# Substitutions in a minibinder against a Teratosphaeria Ecp2 domain protein

The starting design was a helical minibinder of 79 residues, set against the strands and loops of an Ecp2 effector protein domain-containing protein from Teratosphaeria. All structures and outcomes described here were computed, not measured.

Target sequence: MGIKTIITAITSMTLSGIASGSPVLAERANTTGFWNTNPNQGEQSCYASDYFKKVDYAVYVGYPWQDFGNSGCGKLQDCIEDAAEADGDWKLSEWGCSSYNGYVEGKVVYITFRASLRGHADGINACLTTAFPSVNGFNCPQY

Starting binder sequence: FSNPRAYWFALYVFVQLVKREQGLPLIDSDEFDAMSEEEKIEYIRKEVFSKLPPEVKEKFLEWLRLHSYEEVKRVLEAQ

Structure prediction before any mutation:
């Protein structure tokens, strides 16, 4: 039970007014980069933190969860693990893949993971492109 | 999030991105992972959130709300 279970447990403390009425600050979404967590359908963002020989990735994909699901998450994980073995023999860890409960529930897939080695984003980007055929421009940093 | 560990990892990645943007010292993942959940919250409040400009604090809290960190948000705001 991913983000849905966590949300249910916190429901009694649901944000009143701010999330539903994202106010004047919504016009500042152009302040942007990793702060922009709600890509339009067919768009994506990939950001990474490079520290101590590892690269931690955070990917938001504008793609309907109902068309991806846990099965899509598993296939993507397998693809990246296969790519990791084939080139550089690095390890995928800290895998997270879920429906993102942002402004538009069910329309963003949120993926997080750690790559144990720098410089191997080509396989990651290829796997993402294969997993999300209607989504363009995956360009996760190489480091 | 598929489980609590994935949630804390996502938060770690976010915190490191914020720290890099703000010029704050990064923390090694092994050091962060060794903290209890209570220690992680206190670390973020004390070493990250408290040091952010007001407009960045607002975006930080918005991120927490959007990623289901209501309890963490409530504690941080109470500070």
């Amino acid at each position: 039970m991913g983000i849905k279970t966590i949300i249910t447990a916190i429901t009694s403390m649901t944000l009143s007014g701010i999330a539903s009425g994202s106010p004047v600050l919504a016009e500042r979404a152009n302040t942007t980069g990793f702060w922009n967590t709600n890509p339009n359908q067919g768009e994506q963002s990939c950001y990474a933190s490079d520290y101590f020989k590892k690269v931690d990735y955070a990917v938001y994909v504008g793609y309907p969860w109902q068309d991806f699901g846990n099965s899509g998450c598993g296939k993507l994980q397998d693809c990246i693990e296969d790519a990791a073995e084939a080139d550089g023999d690095w390890k995928l860890s800290e895998w997270g893949c879920s429906s993102y409960n942002g402004y538009v529930e069910g329309k963003v897939v949120y993926i997080t993971f750690r790559a144990s080695l720098r410089g191997h984003a080509d396989g990651i980007n290829a796997c993402l492109t294969t997993a999300f055929p209607s989504v363009n421009g995956f360009n996760c940093p190489q480091y | 999030f598929s489980n609590p560990r994935a949630y804390w990892f996502a938060l770690y990645v976010f915190v490191q991105l914020v720290k890099r943007e703000q010029g704050l010292p990064l923390i090694d993942s092994d050091e962060f992972d060794a903290m209890s959940e209570e220690e992680k919250i206190e670390y973020i409040r004390k070493e990250v959130f408290s040091k952010l400009p007001p407009e960045v604090k607002e975006k930080f809290l918005e991120w927490l709300r959007l990623h289901s960190y209501e309890e963490v948000k409530r504690v941080l705001e109470a500070q």

The binder's first helix supplied much of the interface. Its F9 lay against target D56, E94, T112, F113 and R114, while its F14, V18 and E21 met the target's aromatic loop residues F34 and W35. The following loop reached target Y51 and F52, and the fourth helix placed L66 and H67 beside target Y100. Each mutant was built from and compared with the best design so far, called the reference.

## D28→M

The D28→M mutant ranked far worse than the starting design. The loop aspartate had rested against target Y51 and F52, whereas methionine only grazed Y51, and the binder adopted a different pose. The short, polar side chain may have helped shape this loop.

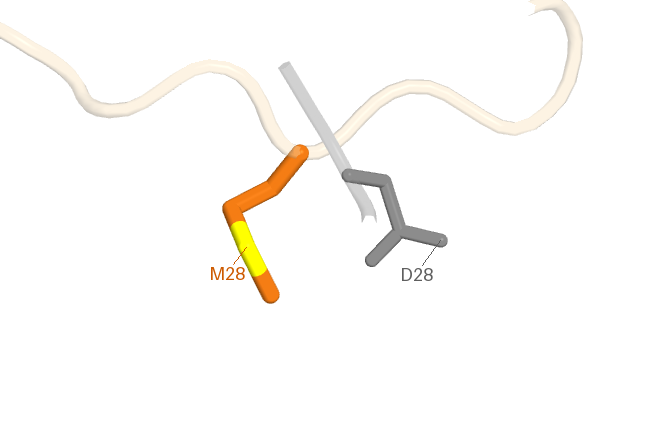
D28→M, with the old binder laid onto the new pose, the old side chain gray and the new orange; target residues, otherwise blue, are too distant to appear. Here and below, any dashes link polar atoms that lie close in one sampled model; the text follows the consensus of the predictions, so the two can differ.

## F1→S, E21→N and L26→E

Together, F1→S, E21→N and L26→E came out behind in the prediction. Serine lost the contact with target Y110, asparagine kept target F34 but lost the hydrogen bond to W35, and glutamate scarcely reached target Y51. Any of these losses could have contributed.

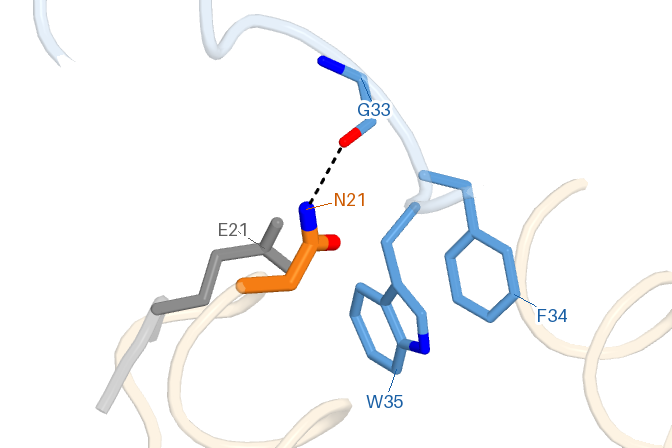
E21→N beside target G33, F34 and W35.

## V13→I

V13→I ranked better and became the reference. Valine, on the first helix, had contacted target D56; isoleucine also reached A58 and T112 as the pose shifted. Its extra carbon probably filled space over the target's strands while preserving a branched, nonpolar shape.

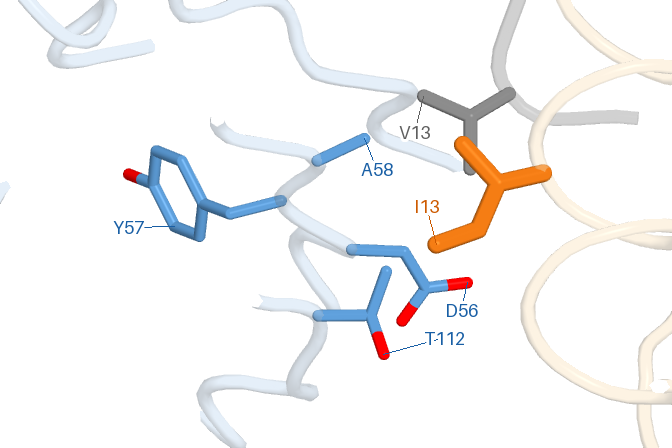
V13→I with target D56, Y57, A58 and T112.

## L17→M, E21→I and L26→A

Combining L17→M, E21→I and L26→A put the mutant far behind in the prediction. Methionine exchanged target S49 for Y47 and alanine still met target Y51, but isoleucine could not replace glutamate's hydrogen bond to target W35. Binder L66 also left target G102 and Y103, suggesting that the cost extended beyond the substituted sites.

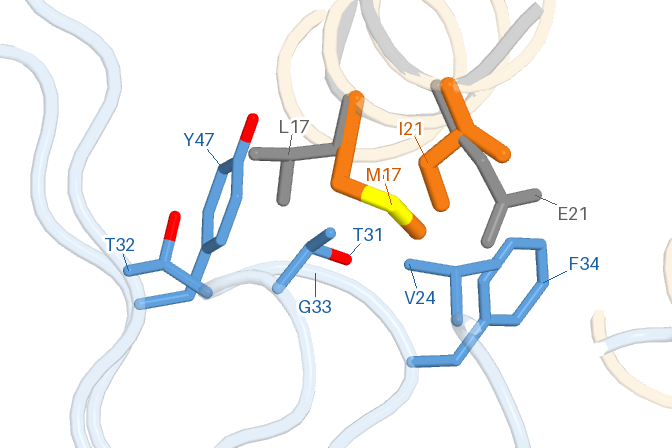
L17→M and E21→I near target F34 and Y47, with the old binder laid onto the new pose.

## F9→T, D30→W and E62→D

The mutant carrying F9→T, D30→W and E62→D ranked far worse and could not be placed reliably on the target. Binder D30 and E62 had made no persistent contacts in the reference, whereas F9 had spanned target D56, E94 and T112 through R114. Losing that broad ring was the likeliest cause, although it was not tested alone.

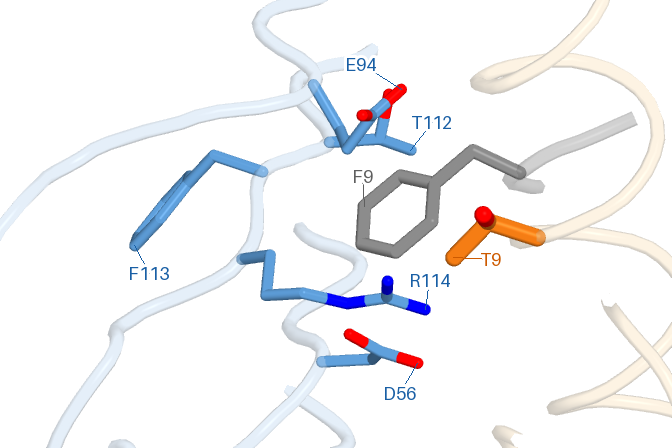
F9→T with target D56, E94, T112, F113 and R114.

## S29→L, D33→S and K59→F

S29→L, D33→S and K59→F together came out far behind. Leucine lay against target E94 and R114 but gave up the hydrogen bond to R114. Serine removed a negative charge near target E94, and phenylalanine met target F34 as well as W35. Binder F14 and V18 meanwhile lost target F34, so the new ring may have displaced existing packing.

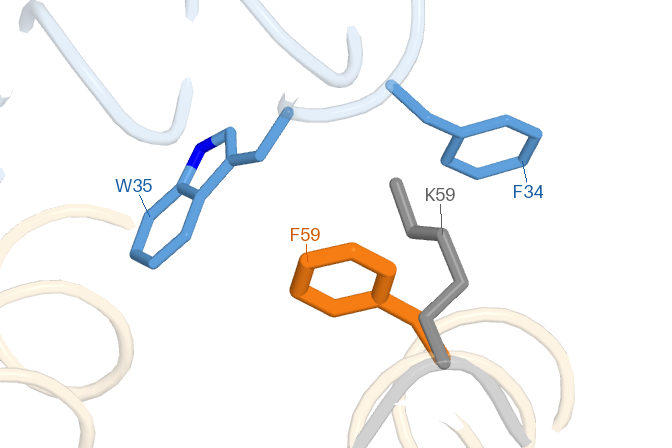
K59→F beside target F34 and W35, with the old binder laid onto the new pose.

## Q16→L

On its own, Q16→L ranked far worse. Glutamine, on the first helix, had only brushed target S49 and Y51, yet leucine left the binder without a dependable predicted placement. The contacts did not explain so large an effect.

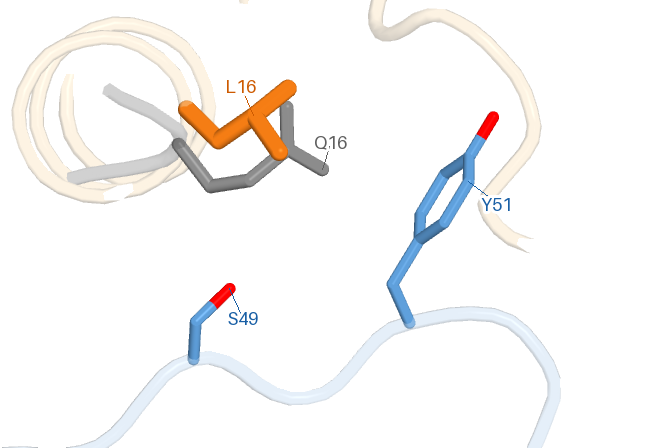
Q16→L near target S49 and Y51, with the mutant laid onto the earlier pose.

## R20→E

The charge reversal R20→E came out ahead in the prediction and was carried forward. In the reference, arginine had made only glancing contact with target S49 and D50. Glutamate formed a hydrogen bond to S49, which plausibly accounted for the gain. Elsewhere, binder H67 gained packing against target Y60, while binder I13 lost target A58.

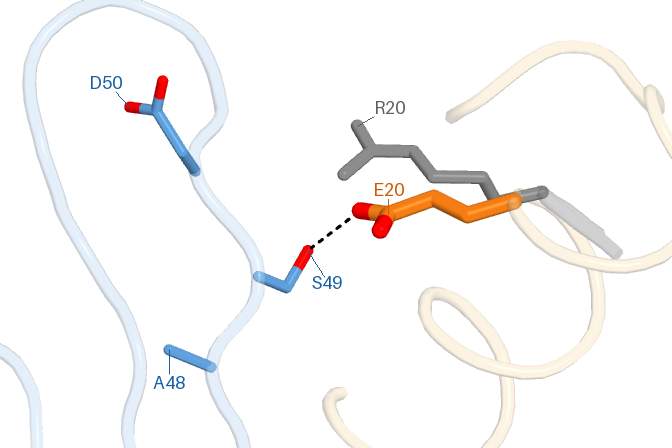
R20→E with target A48, S49 and D50.

## V18→F

With V18→F, the design ranked far worse. Valine had fitted against target F34 and W35, but phenylalanine retained only F34. The binder shifted, and its E20 lost the hydrogen bond to target S49. The ring was probably too bulky for this part of the first helix.

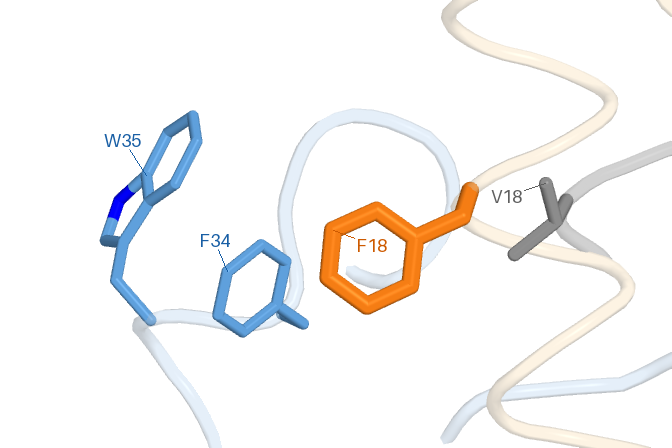
V18→F beside target F34 and W35.

## E20→R, S29→Y and E58→Q

E20→R, S29→Y and E58→Q jointly ranked better, giving a new reference. The restored arginine traded the hydrogen bond with target S49 for one to the D50 backbone. On the second helix, tyrosine lay against target E94 and R114 and hydrogen-bonded to E94, and binder D33 no longer sat near that like charge. Position 58 made no lasting contact before or after. Tyrosine offered the most plausible explanation, but no mutant isolated it.

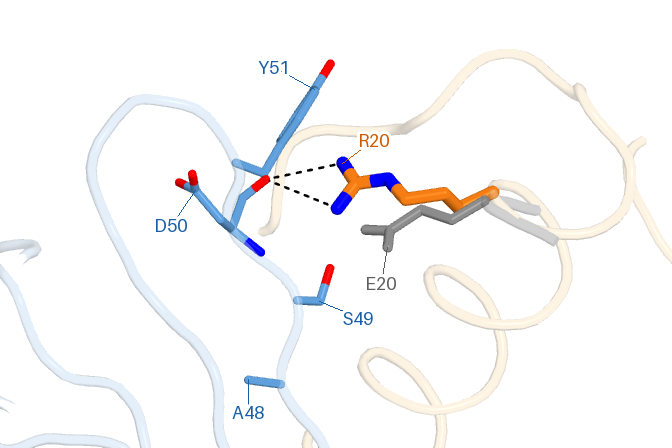
E20→R with target A48, S49, D50 and Y51.

## L66→A

L66→A came out behind the reference. From the fourth helix, leucine had covered target Y100, G102 and Y103, while alanine reached only Y100. This tyrosine-rich loop appeared to reward the larger nonpolar surface.

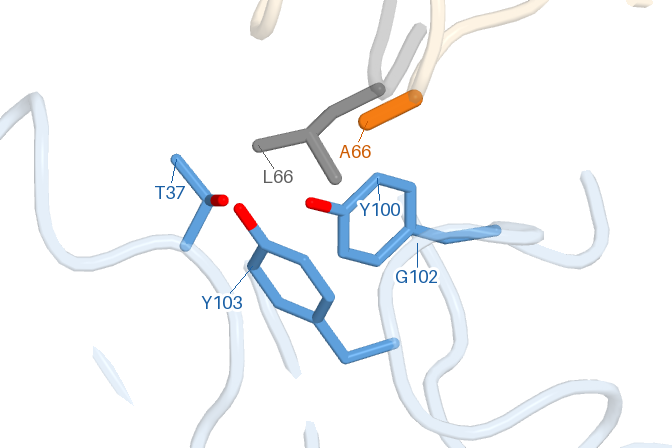
L66→A near target Y100, G102 and Y103.

## I13→V, L17→W and H67→I

A far worse ranking followed I13→V, L17→W and H67→I. Valine lost target T112, and both it and tryptophan met target W35 and Y47 in a shifted pose that took binder V18 away from target F34 and W35. Isoleucine at position 67 lost target T37 and Y60, including the hydrogen bond to Y60. Crowding on the first helix and lost polarity on the fourth may both have mattered.

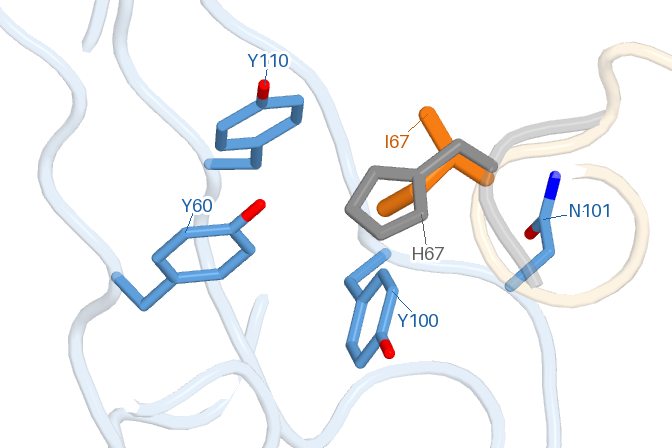
H67→I near target Y60, Y100 and Y110, with the old binder laid onto the new pose.

## L17→M, L26→P and H67→N

The prediction placed the combination of L17→M, L26→P and H67→N behind the reference. Methionine added target Y47, and proline added target F52. Asparagine hydrogen-bonded to target T37 but lost histidine's contacts with target Y60, Y100 and Y110. Leaving those tyrosines possibly outweighed the additions.

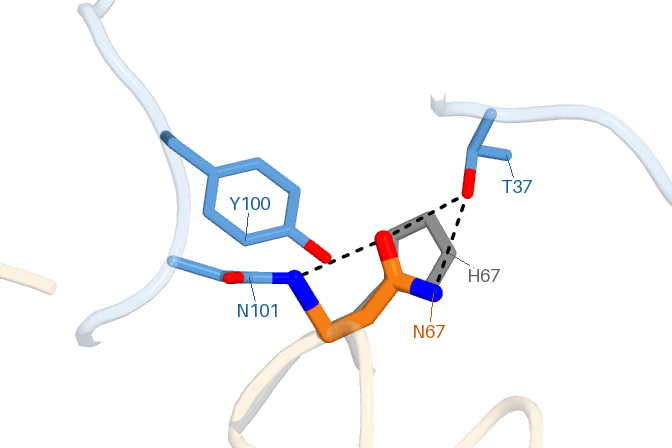
H67→N near target T37, Y100 and N101, with the old binder laid onto the new pose.

## I13→H

I13→H ranked far worse, and no trustworthy arrangement of the complex emerged. Isoleucine had nestled against target D56 and T112. A site that accepted valine and preferred isoleucine was presumably ill suited to a wider, polar ring.

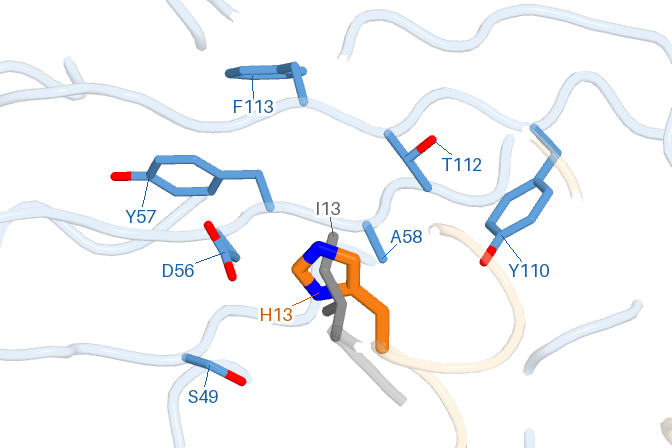
I13→H with target residues including D56, A58 and T112.

## V18→F alongside R20, Y29 and Q58

Repeated in the current reference, V18→F came out far behind. Where valine had engaged target F34 and W35, phenylalanine merely skimmed F34. The pose moved, separating binder F14 and E21 from target F34. Similar results in two backgrounds supported a size limit at this position.

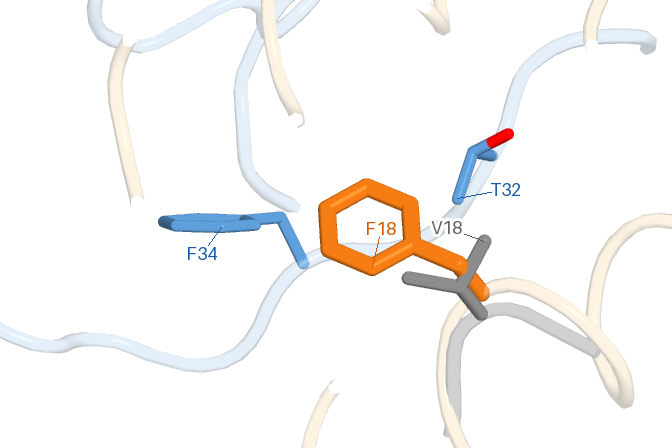
V18→F near target T32 and F34, with the old binder laid onto the new pose.

## R5→K, A10→P and E21→Y

The R5→K, A10→P and E21→Y mutant ranked far worse. Lysine did not maintain the salt bridge to target E94, and tyrosine left target F34 and W35 for M1 and I6. Proline still touched target Y110 but, lacking a backbone amide hydrogen, may have distorted the first helix. New salt bridges from binder D30 to target K54 and R114 evidently did not compensate.

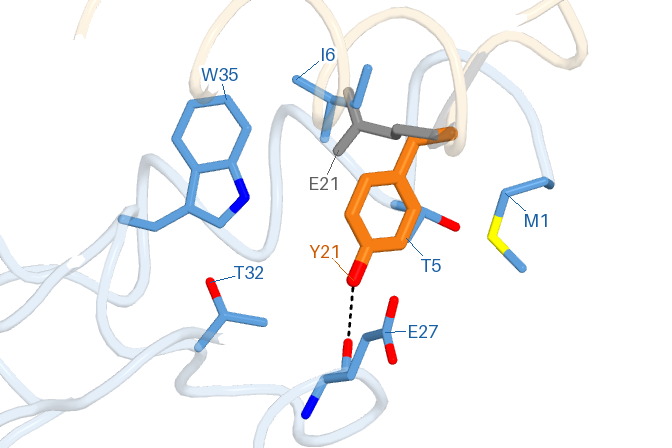
E21→Y near target M1, I6 and W35, with the old binder laid onto the new pose.

## The design carrying V13→I, S29→Y and E58→Q

The best design overall retained V13→I, S29→Y and E58→Q, with position 20 back at arginine. It ranked far better than the start, and its interface was predicted with confidence.

Final binder sequence: FSNPRAYWFALYIFVQLVKREQGLPLIDYDEFDAMSEEEKIEYIRKEVFSKLPPEVKQKFLEWLRLHSYEEVKRVLEAQ

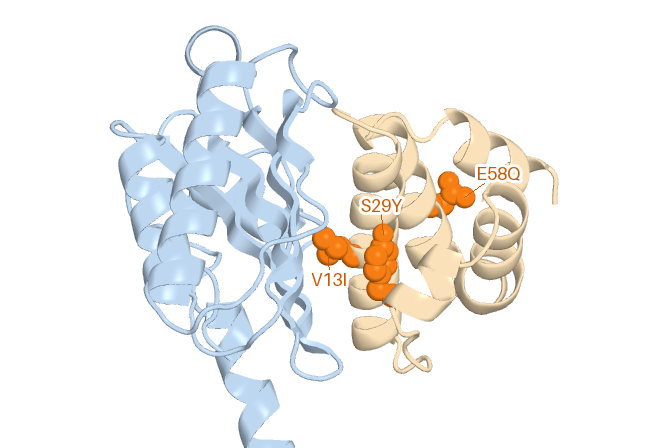
The final complex, with the target pale blue, the binder pale orange and side chains differing from the start as orange spheres.

The predictions favored a closely fitted first helix: a broad aromatic residue at binder position 9, isoleucine at 13 over target D56 and T112, compact valine at 18 against target F34 and W35, and glutamate at 21 to accept a hydrogen bond from W35. Glutamine was preferred to leucine at 16, while position 20 could hydrogen-bond through either glutamate or arginine. Around this helix, the better-ranked binders carried aspartate at 28, tyrosine at 29 against target E94 and R114, and leucine at 66 and histidine at 67 among the target's tyrosines. The evidence for positions 9, 21, 29 and 67 came only from combined substitutions.

The predictions disfavored a polar ring at 13, a bulky ring at 18 and truncation at 66. Mutants that put aliphatic or methionine side chains in place of the binder's polar Q16, E21, D28, S29 or H67 also fell behind, suggesting that this target rewarded nonpolar packing where it fitted and left the surrounding polar interactions intact.